Antibody variants against a Bacillaceae DUF2584 protein

The target is a DUF2584 domain-containing protein from Bacillaceae. Its site spans several strands and adjoining loops, where hydrophobic side chains lie beside a charged and polar stretch.

Target sequence: MPMTMQANLVTTGREKRLEGNVFEVSLDGYMLFILDHPVPVQKKENSSPVGKAVIKELTWKEDTTHLVYELIDLHSVN

Starting antibody Fv: VH: QITLKESGPTLVKPTQTLTLTCTFSGFSPSTKLYSDSWIRQPPGKALEWLASIFKSDNKSYNPSLKSRLTVTKDTSKNQVVLTMTNMDPVDTATYYCARDDGRGLSYWGQGTLVTVSS VL: DIQMTQSPSSLSTSVGDRVTITCRASLWVGEFLAWYQQKPGKAPKLLIYDADKLQSGVASRFSGSGSGTDFTFTISSLQPEDVATYFCQQELYYPLTFGQGTKLEIK

Structure prediction before any mutation:
């Protein structure tokens, strides 16, 4: 099954804090992210980004993408 | 059932180093991840977060305190230790330790008043 | 750093009244907001976590609402034992920051 490169991190409200500004989230399907490169992060598909994340770890298993990321920037949103 | 208790000196002279110890007792069932924090409150003023130490031993510090802070833990003694260098009278405050078990700072010690005076 | 601004800074009202305190974050914090009660000479007590979730053992007259940058804390019917200072705190982004507090008194 082809992997889809993601321009944004959509967390779907499933994110959990690990430590400091580092979080984890599990997403349905196999998704590709560039490690150690900032991507916009948002809560829902059609939301404005709320900041940027740097993906630290990526794991694919059982049609799931598990991410560990650091939140590095925040924006004022409306 | 989890209890926290701050211990250390209550009177410190300017320029001295403060060392405070938070001792944990009891069991916190269902806590997988946690962080322990030091927070202070000058008399009549707001709470100020100082430092946190995570289960992983990673640490975060309040950047405004110019690296005057060191937080460490000793899991064999169930203790978290804060060291604050170059104390000044403006650092007079009640110092708390607290634990975040995934629901905010759910557990707090009683606090200890530290007075910095000549 | 994310600045947390509470309103009002103090409030005096009567037993049985509805109390509303607001908290505004300078940057988006989502639902990562907690409310604490602090009585004189005591450590803070967690009342509300994740903006609107009531901590175990906390009376149901306390509630929270809001998301993003604007949050509200409510006491539906003020009781004499609710005289305290109330603080909001964002827990999304380190450094962790607290509101300046709202002192609640009874007329």
């Amino acid at each position: 099954m082809p992997m889809t490169m993601q321009a944004n991190l959509v967390t779907t409200g499933r994110e959990k804090r690990l430590e400091g500004n580092v979080f984890e989230v599990s997403l349905d399907g196999y998704m590709l992210f560039i490690l150690d490169h900032p991507v916009p992060v948002q809560k829902k598909e059609n939301s404005s980004p709320v900041g940027k994340a740097v993906i630290k770890e990526l794991t694919w298993k059982e049609d799931t993408t598990h991410l560990v990321y650091e939140l590095i920037d925040l924006h004022s949103v409306n | 059932q989890i209890t926290l208790k701050e211990s250390g000196p209550t009177l410190v002279k300017p320029t001295q180093t403060l060392t405070l110890t938070c001792t944990f007792s009891g069991f916190s069932p269902s806590t997988k991840l946690y962080s322990d924090s030091w927070i202070r409150q000058p008399p009549g003023k707001a709470l100020e977060w100082l430092a946190s130490i995570f289960k992983s031993d990673n640490k975060s510090y309040n950047p405004s305190l110019k690296s005057r802070l060191t937080v460490t833990k000793d899991t064999s003694k169930n203790q978290v230790v804060l060291t604050m260098t170059n104390m000044d009278p403006v650092d007079t405050a009640t110092y708390y330790c607290a634990r975040d078990d995934g629901r905010g700072l759910s557990y707090w010690g009683q606090g200890t008043l530290v007075t910095v005076s000549s | 750093d994310i600045q947390m601004t509470q309103s009002p800074s103090s409030l005096s009202t009567s037993v049985g009244d509805r109390v509303t305190i607001t908290c505004r974050a300078s940057l988006w914090v989502g639902e990562f907001l907690a409310w604490y009660q602090q009585k004189p000479g005591k450590a803070p007590k967690l009342l509300i976590y994740d903006a609107d979730k009531l901590q175990s053992g906390v009376a149901s007259r306390f509630s929270g609402s809001g998301s993003g940058t604007d949050f509200t804390f409510t006491i539906s019917s003020l009781q004499p034992e609710d005289v305290a200072t109330y603080f909001c705190q964002q827990e999304l982004y380190y450094p962790l920051t607290f509101g300046q507090g709202t002192k609640l008194e009874i007329k």

Numbering is sequential along each chain; antibody residues are marked VH or VL, and unmarked residues belong to the target. All structures, and all verdicts on whether a replacement helps, harms or maintains binding, are computed rather than measured. Each round modifies the parent, the best design so far, and only improvements are carried forward.

1. VL L27Q and VL L92D together make the modelled interface deteriorate. In the parent, VL Leu27 in CDR-L1 rests on Leu74, while VL Leu92 in CDR-L3 lies against Phe23, Leu71 and Leu74 and hydrogen-bonds to Arg17 through its backbone. The variant cannot be placed reliably. Polar groups probably suit this hydrophobic patch poorly, though neither replacement is tested alone.

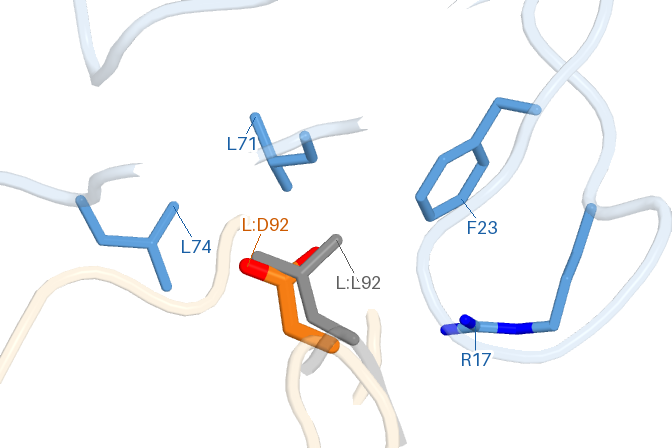
VL L92D laid onto the parent's pose, with the old side chain gray, the new one orange, and target Arg17, Phe23, Leu71 and Leu74 blue. Here and below, any dashes link polar atoms that lie close in one sampled model; the text counts only contacts that most of the models share.

2. With VL W28D and VL Y94F, the modelled interface deteriorates. VL Trp28 in CDR-L1 ordinarily covers Val50 and Val77, and VL Tyr94 in CDR-L3 meets Arg17, Gly20 and Asn21. No dependable arrangement emerges for the variant, so the cost could come from either position.

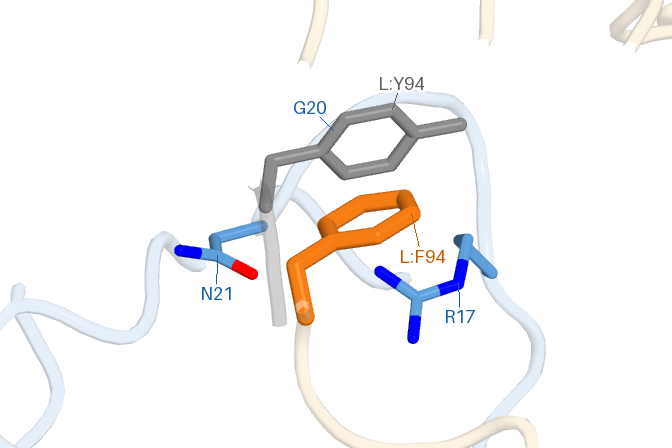
VL Y94F beside target Arg17, Gly20 and Asn21.

3. VL Y93E causes the modelled interface to deteriorate. VL Tyr93 in CDR-L3 spans Asn21, Leu71 and Leu74 and hydrogen-bonds to the backbone of Ile72. With glutamate, the antibody's position becomes uncertain. A flexible, charged side chain is presumably a poor substitute for a ring against these leucines.

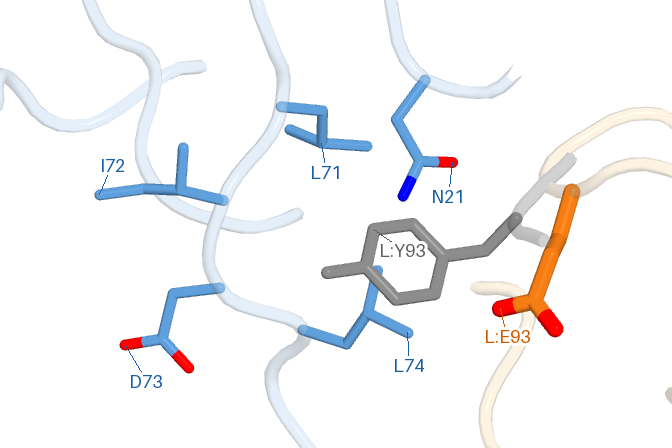
VL Y93E with target Asn21, Leu71, Ile72, Asp73 and Leu74.

4. Pairing VH L33R with VL W28E leaves the modelled interface about level, and the parent stays. In CDR-H1, VH Arg33 keeps the leucine's contact with Leu18 and adds a salt bridge to Glu24. VL Glu28 touches Val50 and His75 instead of Val50 and Val77. Nearby, VL Leu92 trades Phe23 and Leu74 for Val50, and VL Tyr93 loses its bond to Ile72. Gains and losses may cancel.

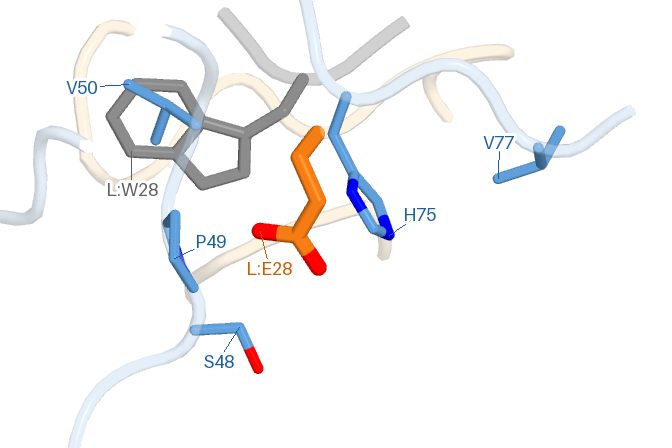
VL W28E near target Val50, His75 and Val77.

5. After VH F54L, the modelled interface deteriorates. VH Phe54 in CDR-H2 lies over Glu19 and Gly20, whereas the leucine variant finds no convincing placement. Glycine leaves the target's backbone exposed, and a flat ring probably covers it better than a branched side chain.

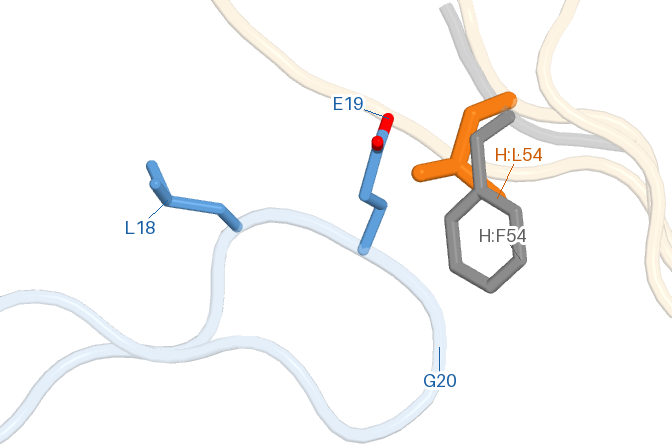
VH F54L laid onto the parent's pose, with target Leu18, Glu19 and Gly20.

6. VL Y94L makes the modelled interface deteriorate. The parent's tyrosine lies along Arg17, Gly20 and Asn21, with its backbone bonded to Asn21; the variant's contacts cannot be assigned with confidence. Leucine has the same backbone groups, which suggests that the tyrosine side chain helps seat this loop.

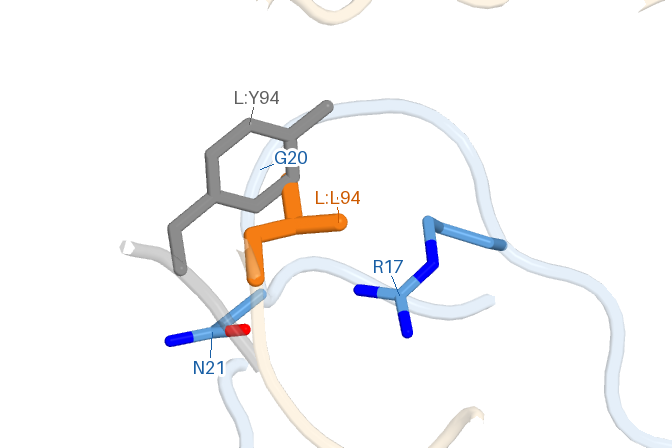
VL Y94L alongside target Arg17, Gly20 and Asn21.

7. With VH N58K and VH S60L in CDR-H2, the modelled interface improves, and both enter the parent. VH Lys58 stays against Glu19 but lacks the asparagine's hydrogen bond, while VH Leu60, like the serine, only grazes Gly20. A positive charge near Glu19 may help, but the contacts neither explain the gain nor show which replacement supplies it.

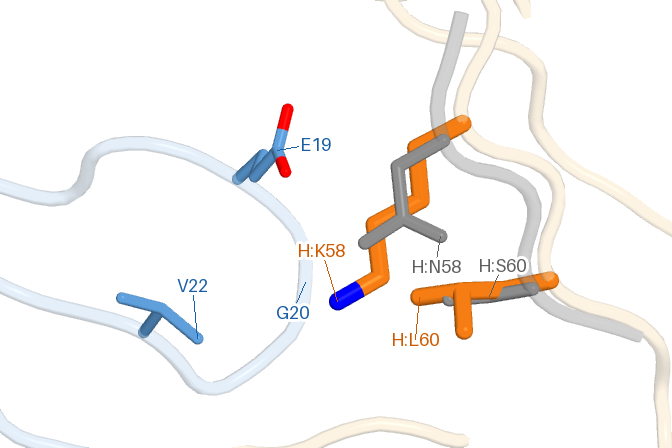
VH N58K and VH S60L with target Glu19, Gly20 and Val22.

8. VL E91D improves the modelled interface and is carried forward. Either acid at this CDR-L3 position bonds to Arg17 through its backbone. Elsewhere, VH Ser56 gains a backbone hydrogen bond to Glu19, and VH Lys58 loses touch with that residue. The shorter side chain may fit the loop better, although its unchanged contact offers no explanation.

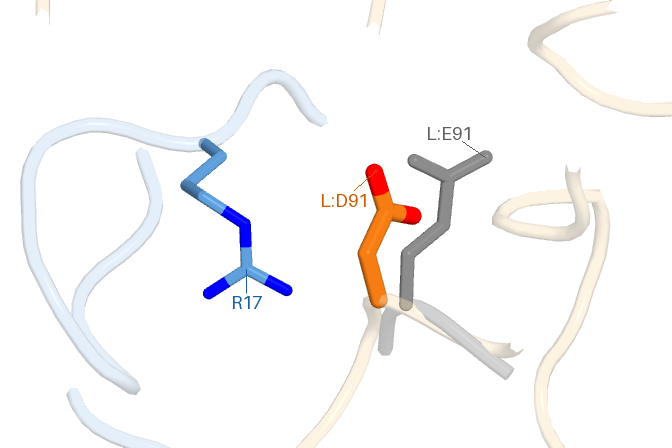
VL E91D beside target Arg17.

9. When VH L33T accompanies VL Y93H, the modelled interface deteriorates. VH Thr33 exchanges packing against Leu18 for a hydrogen bond to its backbone. VL His93 still meets Asn21, Leu71 and Leu74, and bonds to Asn21 and the Leu71 backbone, but gives up the tyrosine's packing and hydrogen bond at Ile72. New contacts, including a salt bridge from VH Lys32 to Glu24, apparently fail to compensate.

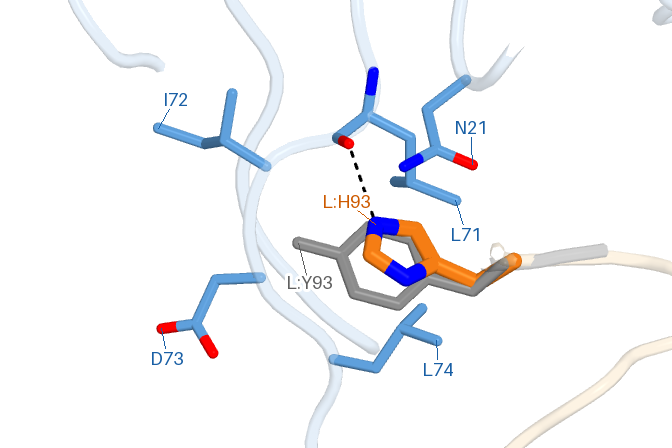
VL Y93H among target Asn21, Leu71, Ile72, Asp73 and Leu74.

10. Under VL L27Q and VL W28D, the modelled interface deteriorates sharply. In the current parent, VL Leu27 touches Leu74 and Ser76, and VL Trp28 touches Lys43 and Val50. The variant has no trustworthy orientation. Removing neighbouring hydrophobic side chains may undo the hold of CDR-L1. Charge at VL position 28 is an incomplete explanation, since glutamate is tolerated there in the round 4 pairing.

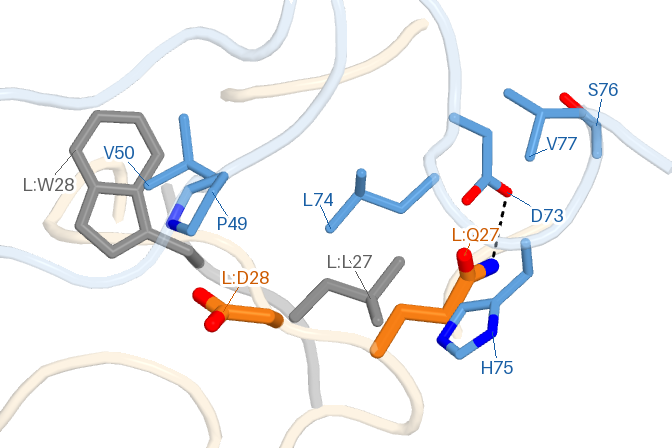
VL L27Q and VL W28D near target Val50, Leu74, His75, Ser76 and Val77.

11. VL L92W leads the modelled interface to deteriorate. Tryptophan preserves the backbone bond to Arg17 and the contacts with Phe23 and Leu71, but misses Leu74. VL Tyr93 also stops packing against Ile72, and framework VL Thr69 leaves Val77. Although VL Asp91 gains a salt bridge to Arg17, the bulky ring seems to disturb the surrounding fit.

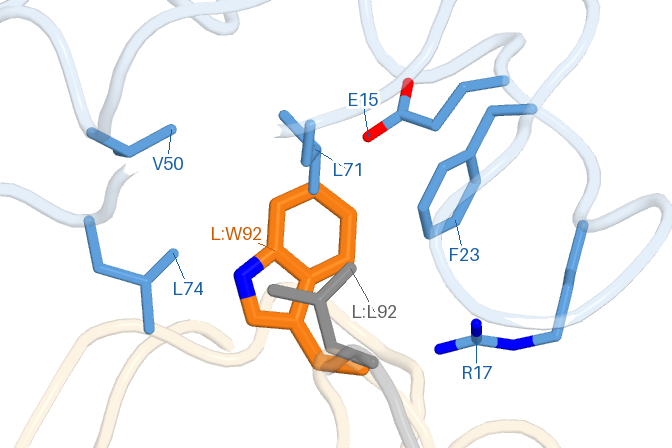
VL L92W with target Arg17, Phe23, Leu71 and Leu74.

12. VH L33I makes little difference to the modelled interface, so leucine stays. Isoleucine loses Leu18 and finds no consistent partner, while VL Trp28 parts from Lys43. The contact with Leu18 therefore appears to contribute little.

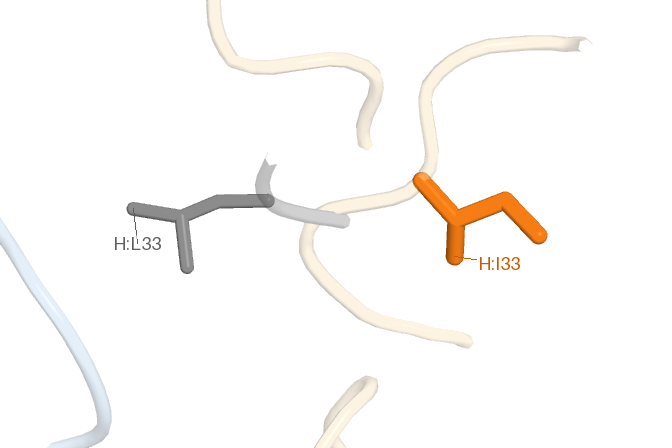
VH L33I with the parent laid onto the variant's pose and no target residue near enough to draw.

13. Combining VL W28Y and VL Y93W makes the modelled interface deteriorate. VL Tyr28 retains Val50 but not Lys43. VL Trp93 covers the same residues as tyrosine, without the hydrogen bond to Ile72. VL Tyr94 also loses its packing against Asn21, and VH Ser56 its backbone bond to Glu19. Keeping both positions aromatic is evidently insufficient, though their separate effects are unknown.

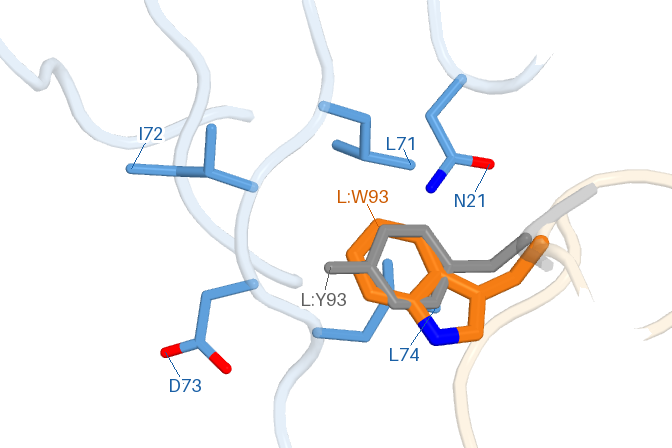
VL Y93W beside target Asn21, Leu71, Ile72, Asp73 and Leu74.

14. With VL Y93V, the modelled interface deteriorates. Valine reaches Asn21, Leu71 and Leu74 but neither touches nor bonds to Ile72. Packing also disappears between VL Tyr94 and Asn21, and between VL Trp28 and Lys43. Alongside the glutamate, histidine and tryptophan variants, this suggests that the position benefits from tyrosine's particular combination of ring, reach and hydroxyl.

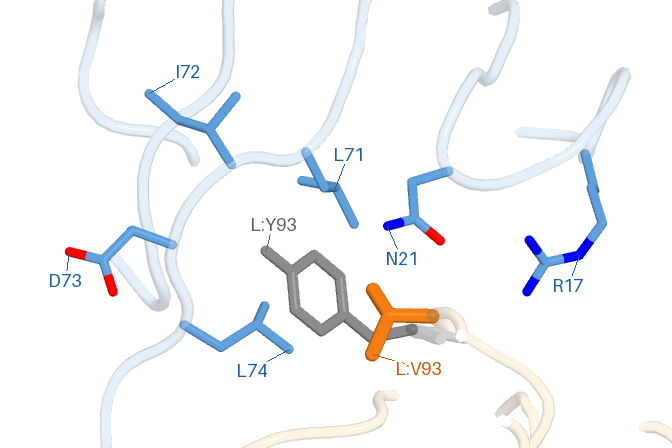
VL Y93V near target Asn21, Leu71, Ile72 and Leu74.

15. VH F54Y improves the modelled interface and joins the parent. The ring still lies over Glu19 and Gly20, and the residue now hydrogen-bonds to the Gly20 backbone, presumably through its added hydroxyl. VH Lys58 and VH Leu60 settle against Glu19 and Gly20 respectively, and the backbones of VL Trp28 and His75 form a hydrogen bond. An unfavorable approach of VL Glu31 to Glu15 also disappears. These changes seem to outweigh losing the VH Ser56 backbone bond to Glu19 and the VL Trp28 contact with Lys43.

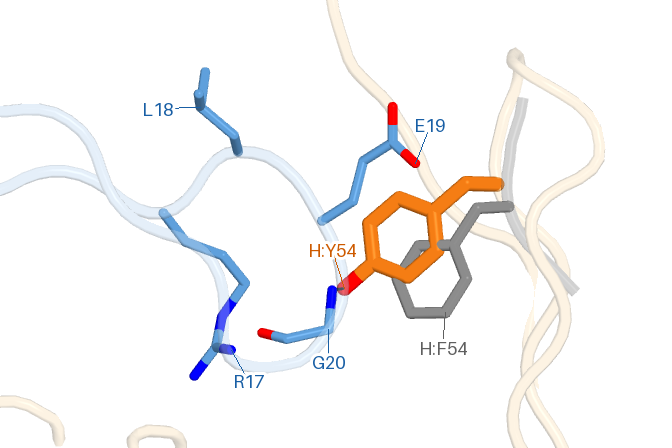
VH F54Y with target Arg17, Leu18, Glu19 and Gly20.

The best design carries VH F54Y, VH N58K, VH S60L and VL E91D. Its modelled interface is far better than that of the starting design and is predicted with moderate confidence.

Final antibody Fv: VH: QITLKESGPTLVKPTQTLTLTCTFSGFSPSTKLYSDSWIRQPPGKALEWLASIYKSDKKLYNPSLKSRLTVTKDTSKNQVVLTMTNMDPVDTATYYCARDDGRGLSYWGQGTLVTVSS VL: DIQMTQSPSSLSTSVGDRVTITCRASLWVGEFLAWYQQKPGKAPKLLIYDADKLQSGVASRFSGSGSGTDFTFTISSLQPEDVATYFCQQDLYYPLTFGQGTKLEIK

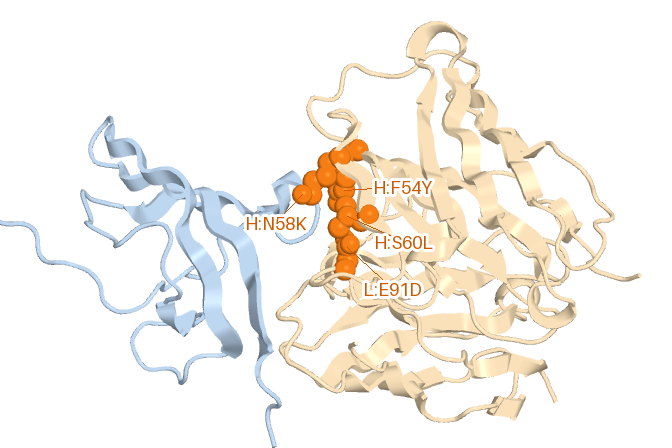
The whole final complex, with the target pale blue, the antibody pale orange and side chains that differ from the start as orange spheres.

Against this target, the predictions favor a CDR-L3 that joins the hydrophobic patch to the polar stretch. That means a medium-sized hydrophobic side chain, VL Leu92, against Phe23, Leu71 and Leu74; VL Tyr93 reaching the Ile72 backbone; and VL Tyr94 along Gly20 and Asn21. Aspartate is preferred to glutamate at VL position 91. In CDR-L1, VL Leu27 and VL Trp28 extend the hydrophobic cover across Leu74, Val50 and Val77, while VL Glu31 pairs with Lys43.

Around Glu19 and Gly20, the predictions favor a ring that can donate a hydrogen bond, VH Tyr54, supported by the pair VH Lys58 and VH Leu60. VH position 33 appears more tolerant. They disfavor leucine in place of the rings at VH position 54 or VL position 94, tryptophan at VL position 92, and giving up VL Tyr93. They also disfavor turning pairs of the hydrophobic VL contacts polar, especially VL Leu27 and VL Trp28 together.